Our target is a PqqD family protein from Bacillota, and we start with a 91-residue minibinder modelled against it.

The target sequence is: MGEQASPLISKARNNMAKKQANFLDLVPKKISSVQWIVLDNGCIQIQIPRMSWLDKAVRLFARTPEVMKIDLDEYGSFIWKSIDGTKTTHELCEELNNAFGADIEPLYERFGAYVNILKNNNFIKI

The starting binder is: DEEDEEEFDRIFEKVGRGVSEIFGDNDFGSMTLEEFLRLKRIYEDFYEEMKKLLKKVKDKELKRRFRKIFREIMDFLKRILNVLSLMFPFQ

This is the structural model for those sequences.
Amino acid sequence: MGEQASPLISKARNNMAKKQANFLDLVPKKISSVQWIVLDNGCIQIQIPRMSWLDKAVRLFARTPEVMKIDLDEYGSFIWKSIDGTKTTHELCEELNNAFGADIEPLYERFGAYVNILKNNNFIKI
Amino acid sequence: DEEDEEEFDRIFEKVGRGVSEIFGDNDFGSMTLEEFLRLKRIYEDFYEEMKKLLKKVKDKELKRRFRKIFREIMDFLKRILNVLSLMFPFQ
């Protein structure tokens, strides 16, 4: 680029770039206690046992099941299947792009958000 | 007071009915986007109604009890909505 940022702006930009690079270098791993199956259509269903907080709050929610079954779509299923503990987040994103391309733009933002949801729900560790 | 407890019960029964209608006739795995968005509205309406009630409750012990239940239900709904969003990753 033809312009130079101020030292303060350059430092902030460099810190942002470091955070992105660090995320892309991480190697996600499924948490082994997470229960899931492959459905007949090839998609993934994650199975979440009813938790104690459900028992406390939910007696008035009469039809809450003992197991929450979360059926991932083809994109989520592909991501979940690809997480084998050997691939960086960057490599996983490239595999998703190769499989689905333009159908899932903007790919990197959506992929990052999806991985963060998996991480925050303790389905993967990074 | 008794009126505050009746209002709390009404709000609680309303959120319970809304959640039960979504989950009672459907497996979680078959939830439609429309049902997911309805669950988000139920969450938002519950939040607003409870905030209004808590502002007017004068009995400190009753207010503490309502806040505790409010937080528990809010944490449940937030967690459910977050994990269910995995079904609609590009919406």

Every structure and binding change here is predicted by computation, and none is confirmed by measurement.

The binder's third helix supplies much of the interface. Its Phe76, Arg79 and Ile80 gather around target Trp53, while its Val83, Leu86 and Met87 cover a patch that includes target Ile70, Tyr114 and Phe123. In the loop beyond, binder Pro89 and Phe90 reach target Asp73, Tyr75, Arg110 and Tyr114. The binder's first helix lies along target Leu60 to Arg63.

Each candidate is made from, and compared with, the best design so far, which we call the parent sequence.

## Candidate 1: Phe90 to Asp

Engineered into the parent sequence, Phe90 to Asp is predicted to loosen binding greatly. The phenyl ring rests against target Tyr75 and Arg110, and with aspartate no reliable binding arrangement emerges. A short, charged side chain probably cannot replace that broad nonpolar surface.

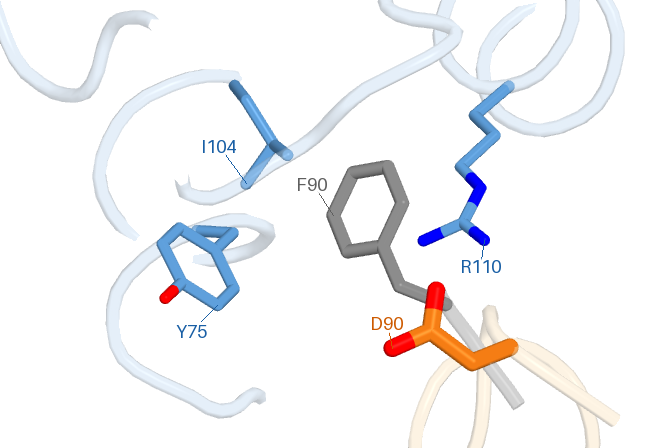
Phe90 (gray) to Asp (orange), laid onto the parent's pose, with target Tyr75, Ile104 and Arg110 in blue. These views use one predicted model apiece and draw its polar contacts as dashes; the discussion ignores those that don't recur across predictions.

## Candidate 2: Phe90 to Glu

Here is the prediction for Phe90 to Glu: binding is sharply down. Again the binder cannot be placed with confidence. Glutamate is longer and could in principle pair with target Arg110, but that apparently does not compensate for the ring.

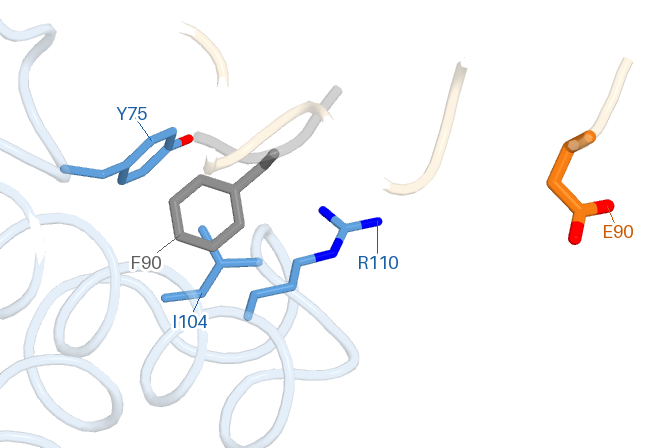
Phe90 to Glu, laid onto the parent's pose, beside target Tyr75, Ile104 and Arg110.

## Candidate 3: Val83 to Glu

Carrying Val83 to Glu, the binder is expected to bind far worse than the parent sequence. Valine nestles against target Asn121 and Phe123, whereas the mutant finds no convincing fit. The likely cost is stripping water from a charge in largely nonpolar surroundings.

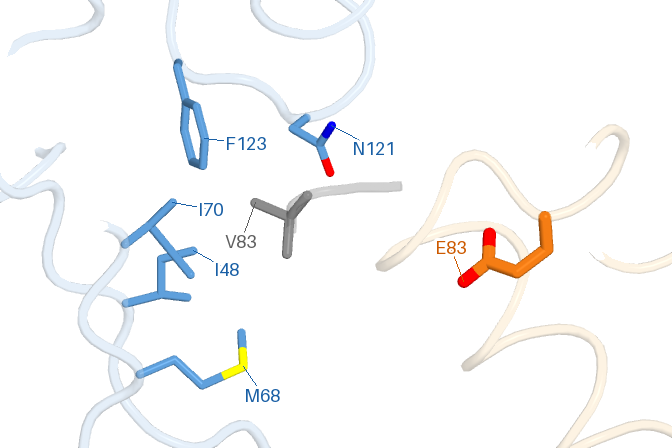
Val83 to Glu, laid onto the parent's pose, among target Ile48, Met68, Ile70, Asn121 and Phe123.

## Candidate 4: Met87 to His

Introduced into the parent sequence, Met87 to His loosens predicted binding. Histidine keeps methionine's contact with target Ile70 and adds packing and a backbone hydrogen bond at target Asp71. Extra contacts need not help: a rigid, polar ring may fit here less comfortably than a flexible chain.

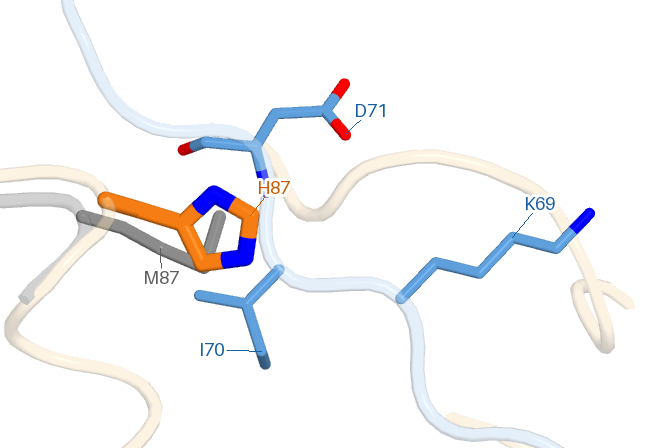
Met87 to His, beside target Lys69, Ile70 and Asp71.

## Candidate 5: Met87 to Ala

For Met87 to Ala, computed binding is flat. Alanine only grazes target Ile70, but binder Leu84 now meets that residue, and binder Val83 reaches target Ile48. These neighbours may make up for the missing methionine. The parent sequence is still the starting design.

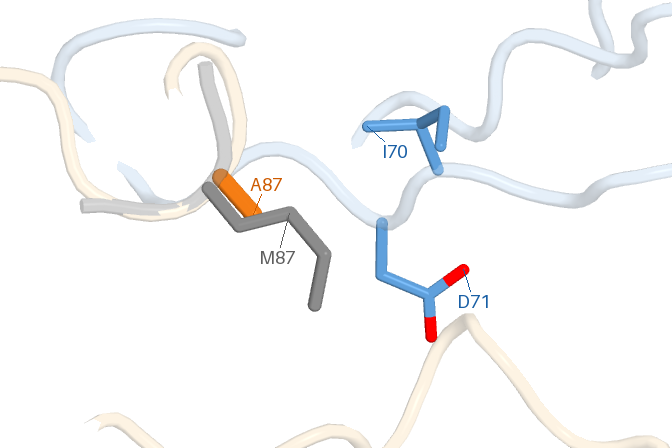
Met87 to Ala, beside target Ile70 and Asp71.

## Candidate 6: Positions 27, 79 and 86

With Asp27 to Thr, Arg79 to Leu and Leu86 to Val, the binder is predicted to bind far worse. No dependable complex emerges. In the parent, Asp27 brushes target Lys69, Arg79 lies on target Trp53, and Leu86 sits among target Tyr114, Ile117, Leu118 and Phe123. Shortening that leucine is a plausible cause, but we cannot separate the three mutations.

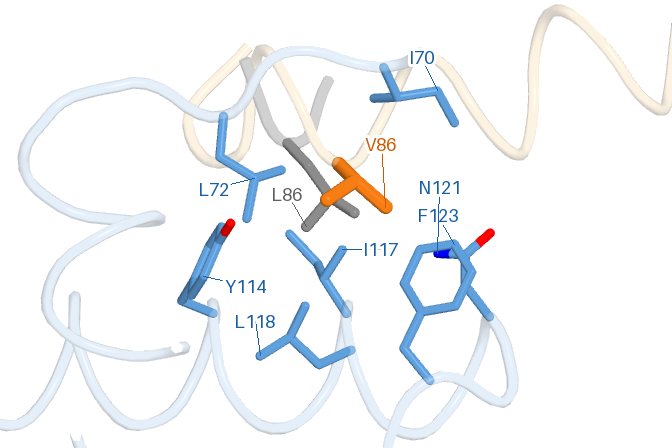
Leu86 to Val, with target Ile70, Tyr114, Ile117, Leu118 and Phe123.

## Candidate 7: Positions 76, 89 and 90

Together, Phe76 to His, Pro89 to Gln and Phe90 to Ser loosen modelled binding. The binder sits differently. Its residue 76 keeps target Trp53 but trades Leu54, Val58 and Phe61 for Arg50 and Met51, while its residues 89 and 90 lose steady contact. All three sites become more polar, and none can be blamed alone.

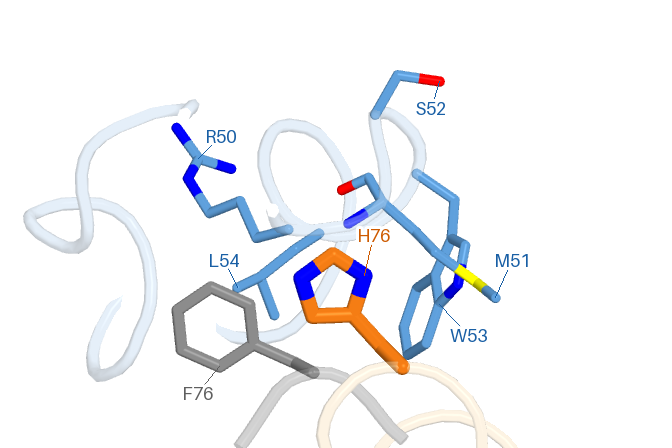
Phe76 to His, with the old binder laid onto the new pose, near target Arg50, Met51 and Trp53.

## Candidate 8: Leu86 to Gln

The prediction for Leu86 to Gln is that binding goes down. Leucine's packing around target Leu118 and Phe123 disappears, as does its backbone hydrogen bond to target Tyr114. The binder shifts, leaving glutamine without a lasting partner, which suggests that this patch needs a nonpolar side chain.

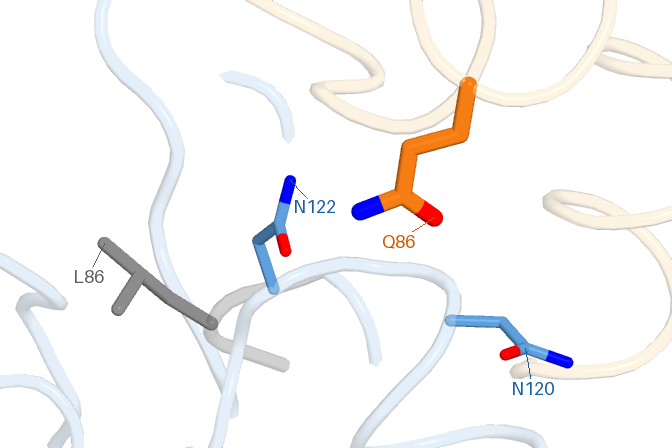
Leu86 to Gln, with the old binder laid onto the new pose, near target Asn120 and Asn122.

## Candidate 9: Arg79 to Lys

Carrying Arg79 to Lys, the binder is predicted to bind better. Lysine keeps the positive charge and lies on target Trp53 as arginine does, while binder Met87 gains contact with target Asp71. So small a difference does not clearly explain the gain. This becomes the parent sequence.

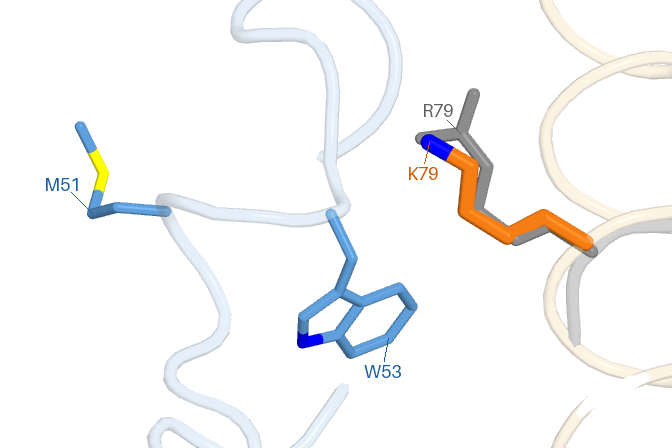
Arg79 to Lys, beside target Met51 and Trp53.

## Candidate 10: Met87 to Tyr

Built into the new parent sequence, Met87 to Tyr greatly loosens computed binding. Like histidine, tyrosine retains target Ile70 and hydrogen-bonds to the backbone of target Asp71. Nearby contacts rearrange, with binder Ile80 leaving target Met68 and binder Val83 leaving target Asn121. Since alanine is tolerated and both rings do worse, crowding is a reasonable inference.

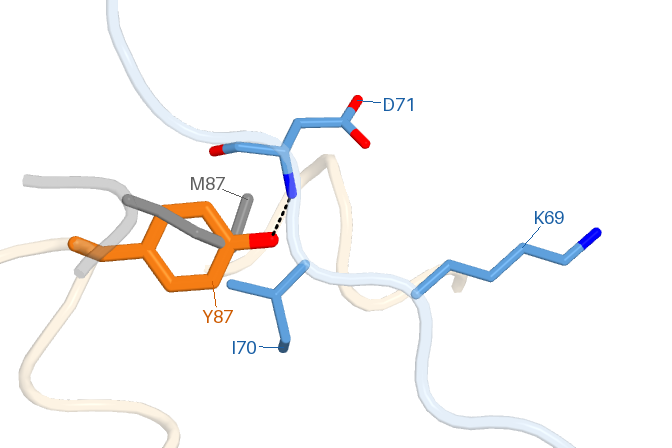
Met87 to Tyr, beside target Lys69, Ile70 and Asp71.

## Candidate 11: Pro89 to Ile

Here is the call for Pro89 to Ile: predicted binding is up. Proline touches target Asp73 and Tyr114, whereas isoleucine lies along the target helix at Ala113, Tyr114 and Ile117. Binder Phe90 also reaches target Leu96. The added nonpolar packing seems to outweigh a lost hydrogen bond between binder Leu86 and target Tyr114. We carry this mutation forward.

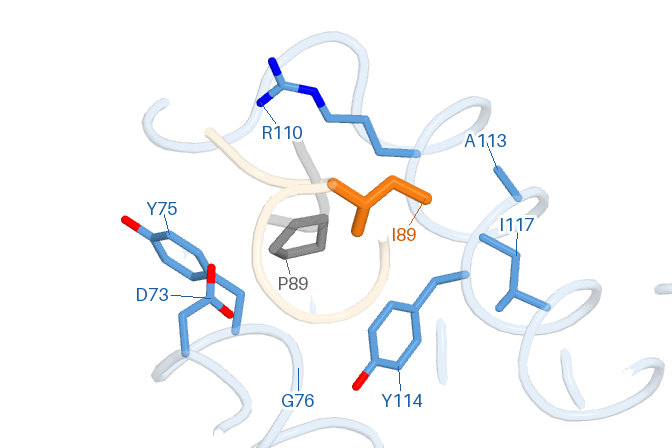
Pro89 to Ile, with target Asp73, Ala113, Tyr114 and Ile117.

## Candidate 12: Positions 16, 84 and 85

With Gly16 to Arg, Leu84 to Asn and Ser85 to Ala, the binder is expected to bind better than the parent sequence. Glycine hardly reaches target Phe61, but arginine's long chain rests on both Phe61 and Ala62. Binder residues 84 and 85 remain at the fringe. Arginine offers the most visible explanation, though it is never tested alone. All three mutations join the parent sequence.

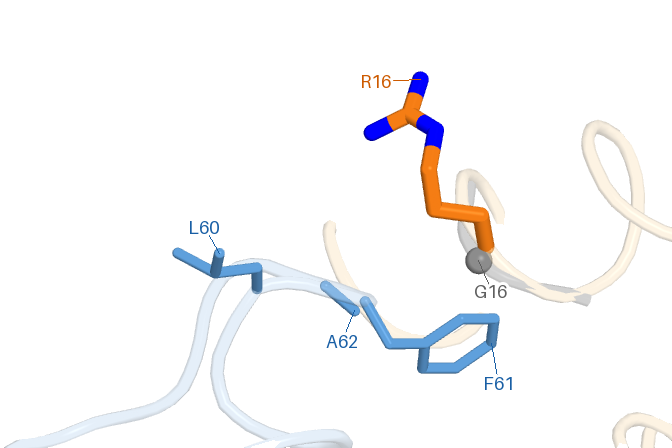
Gly16 to Arg, beside target Leu60, Phe61 and Ala62.

## Candidate 13: Phe90 to His

Placed in this parent sequence, Phe90 to His is predicted to loosen binding severely. By now phenylalanine occupies a pocket lined by target Tyr75, Gly76, Ile79, Leu96, Ile104, Arg110, Phe111 and Tyr114. Histidine yields no trustworthy placement. A ring alone appears insufficient, presumably because this one is smaller and more polar.

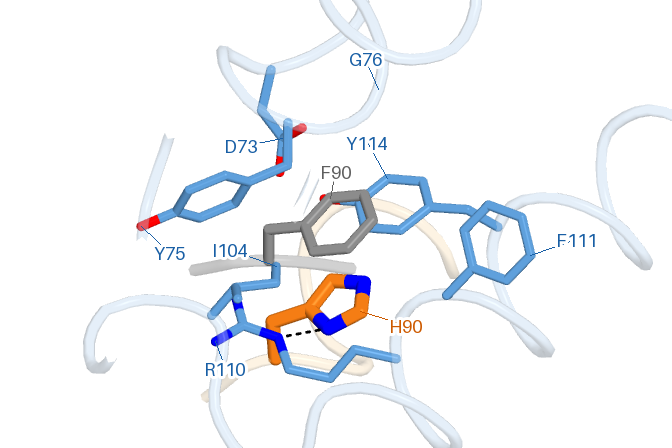
Phe90 to His, with target Tyr75, Ile104, Arg110, Phe111 and Tyr114.

## Candidate 14: Ser20 to Asn

For Ser20 to Asn, modelled binding is flat. Both small polar side chains hydrogen-bond to the backbone of target Arg63, and asparagine's extra packing there brings no evident benefit. We keep serine.

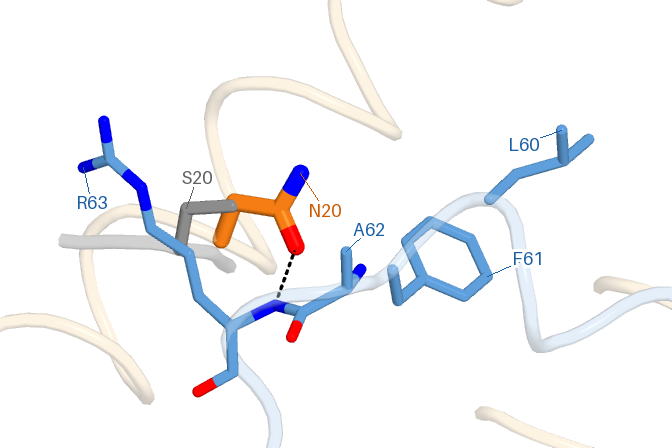
Ser20 to Asn, beside target Leu60 through Arg63.

## Candidate 15: Phe12 to Met

Carrying Phe12 to Met, the binder is predicted to bind like the parent sequence. Methionine gives up target Phe61 and only skims target Leu60. Other contacts come and go, and gains such as a salt bridge from binder Asp25 to target Arg63 may offset the losses. We keep phenylalanine.

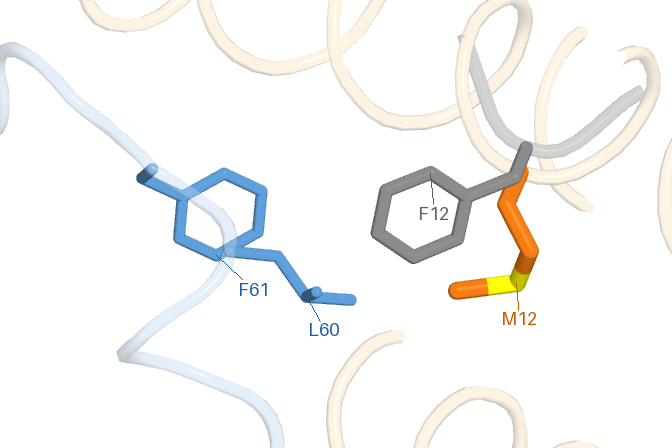
Phe12 to Met, beside target Leu60 and Phe61.

## Candidate 16: Positions 24, 60 and 72

Engineered in together, Gly24 to Asp, Lys60 to Pro and Glu72 to Ile preserve predicted binding. Two marginal binder positions engage: Asp24 forms a salt bridge with target Arg63, and Ile72 meets target Lys56 and Ala57. Binder residue 60 has no stable contact either way. Meanwhile, binder Phe12 and Ile73 move from target Phe61 to Leu60. The effects may cancel, and the parent sequence stays.

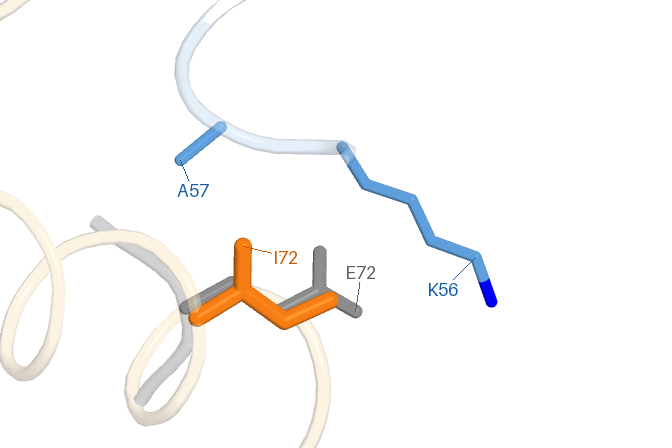
Glu72 to Ile, beside target Lys56 and Ala57.

## The resulting design

Candidate 12 is the best overall, combining Gly16 to Arg, Arg79 to Lys, Leu84 to Asn, Ser85 to Ala and Pro89 to Ile. Its interface is confidently modelled, and it is predicted to bind far better than the start.

Its sequence is: DEEDEEEFDRIFEKVRRGVSEIFGDNDFGSMTLEEFLRLKRIYEDFYEEMKKLLKKVKDKELKRRFRKIFREIMDFLKKILNVNALMFIFQ

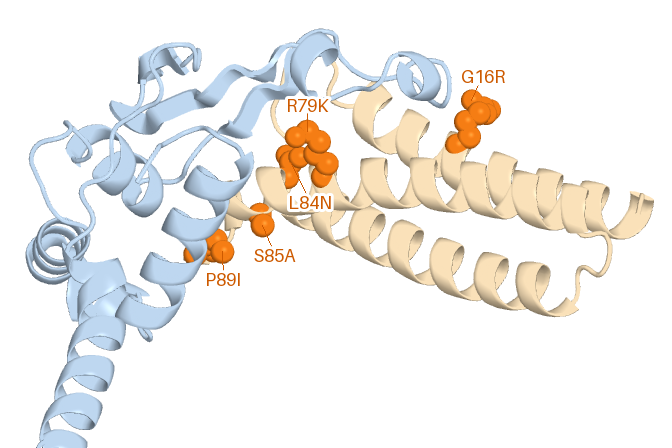
The final complex, with the target pale blue, the binder pale orange and side chains that differ from the start as orange spheres.

So what does this target want? The predictions favor nonpolar anchors on the binder: Phe90 in the pocket by target Tyr75, Leu86 and Val83 against target Phe123, and Ile89 along target Ala113 to Ile117. Around target Trp53, they favor lysine over arginine at binder position 79, alongside Phe76 and Ile80, whose separate contributions are untested. Binder Arg16 is favored as part of a set with Asn84 and Ala85, while positions 12 and 20 tolerate the similar side chains tried.

The predictions argue against acids or histidine at binder position 90, glutamate at 83 and glutamine at 86. At 87 they favor methionine or alanine over a ring, even one that adds a hydrogen bond.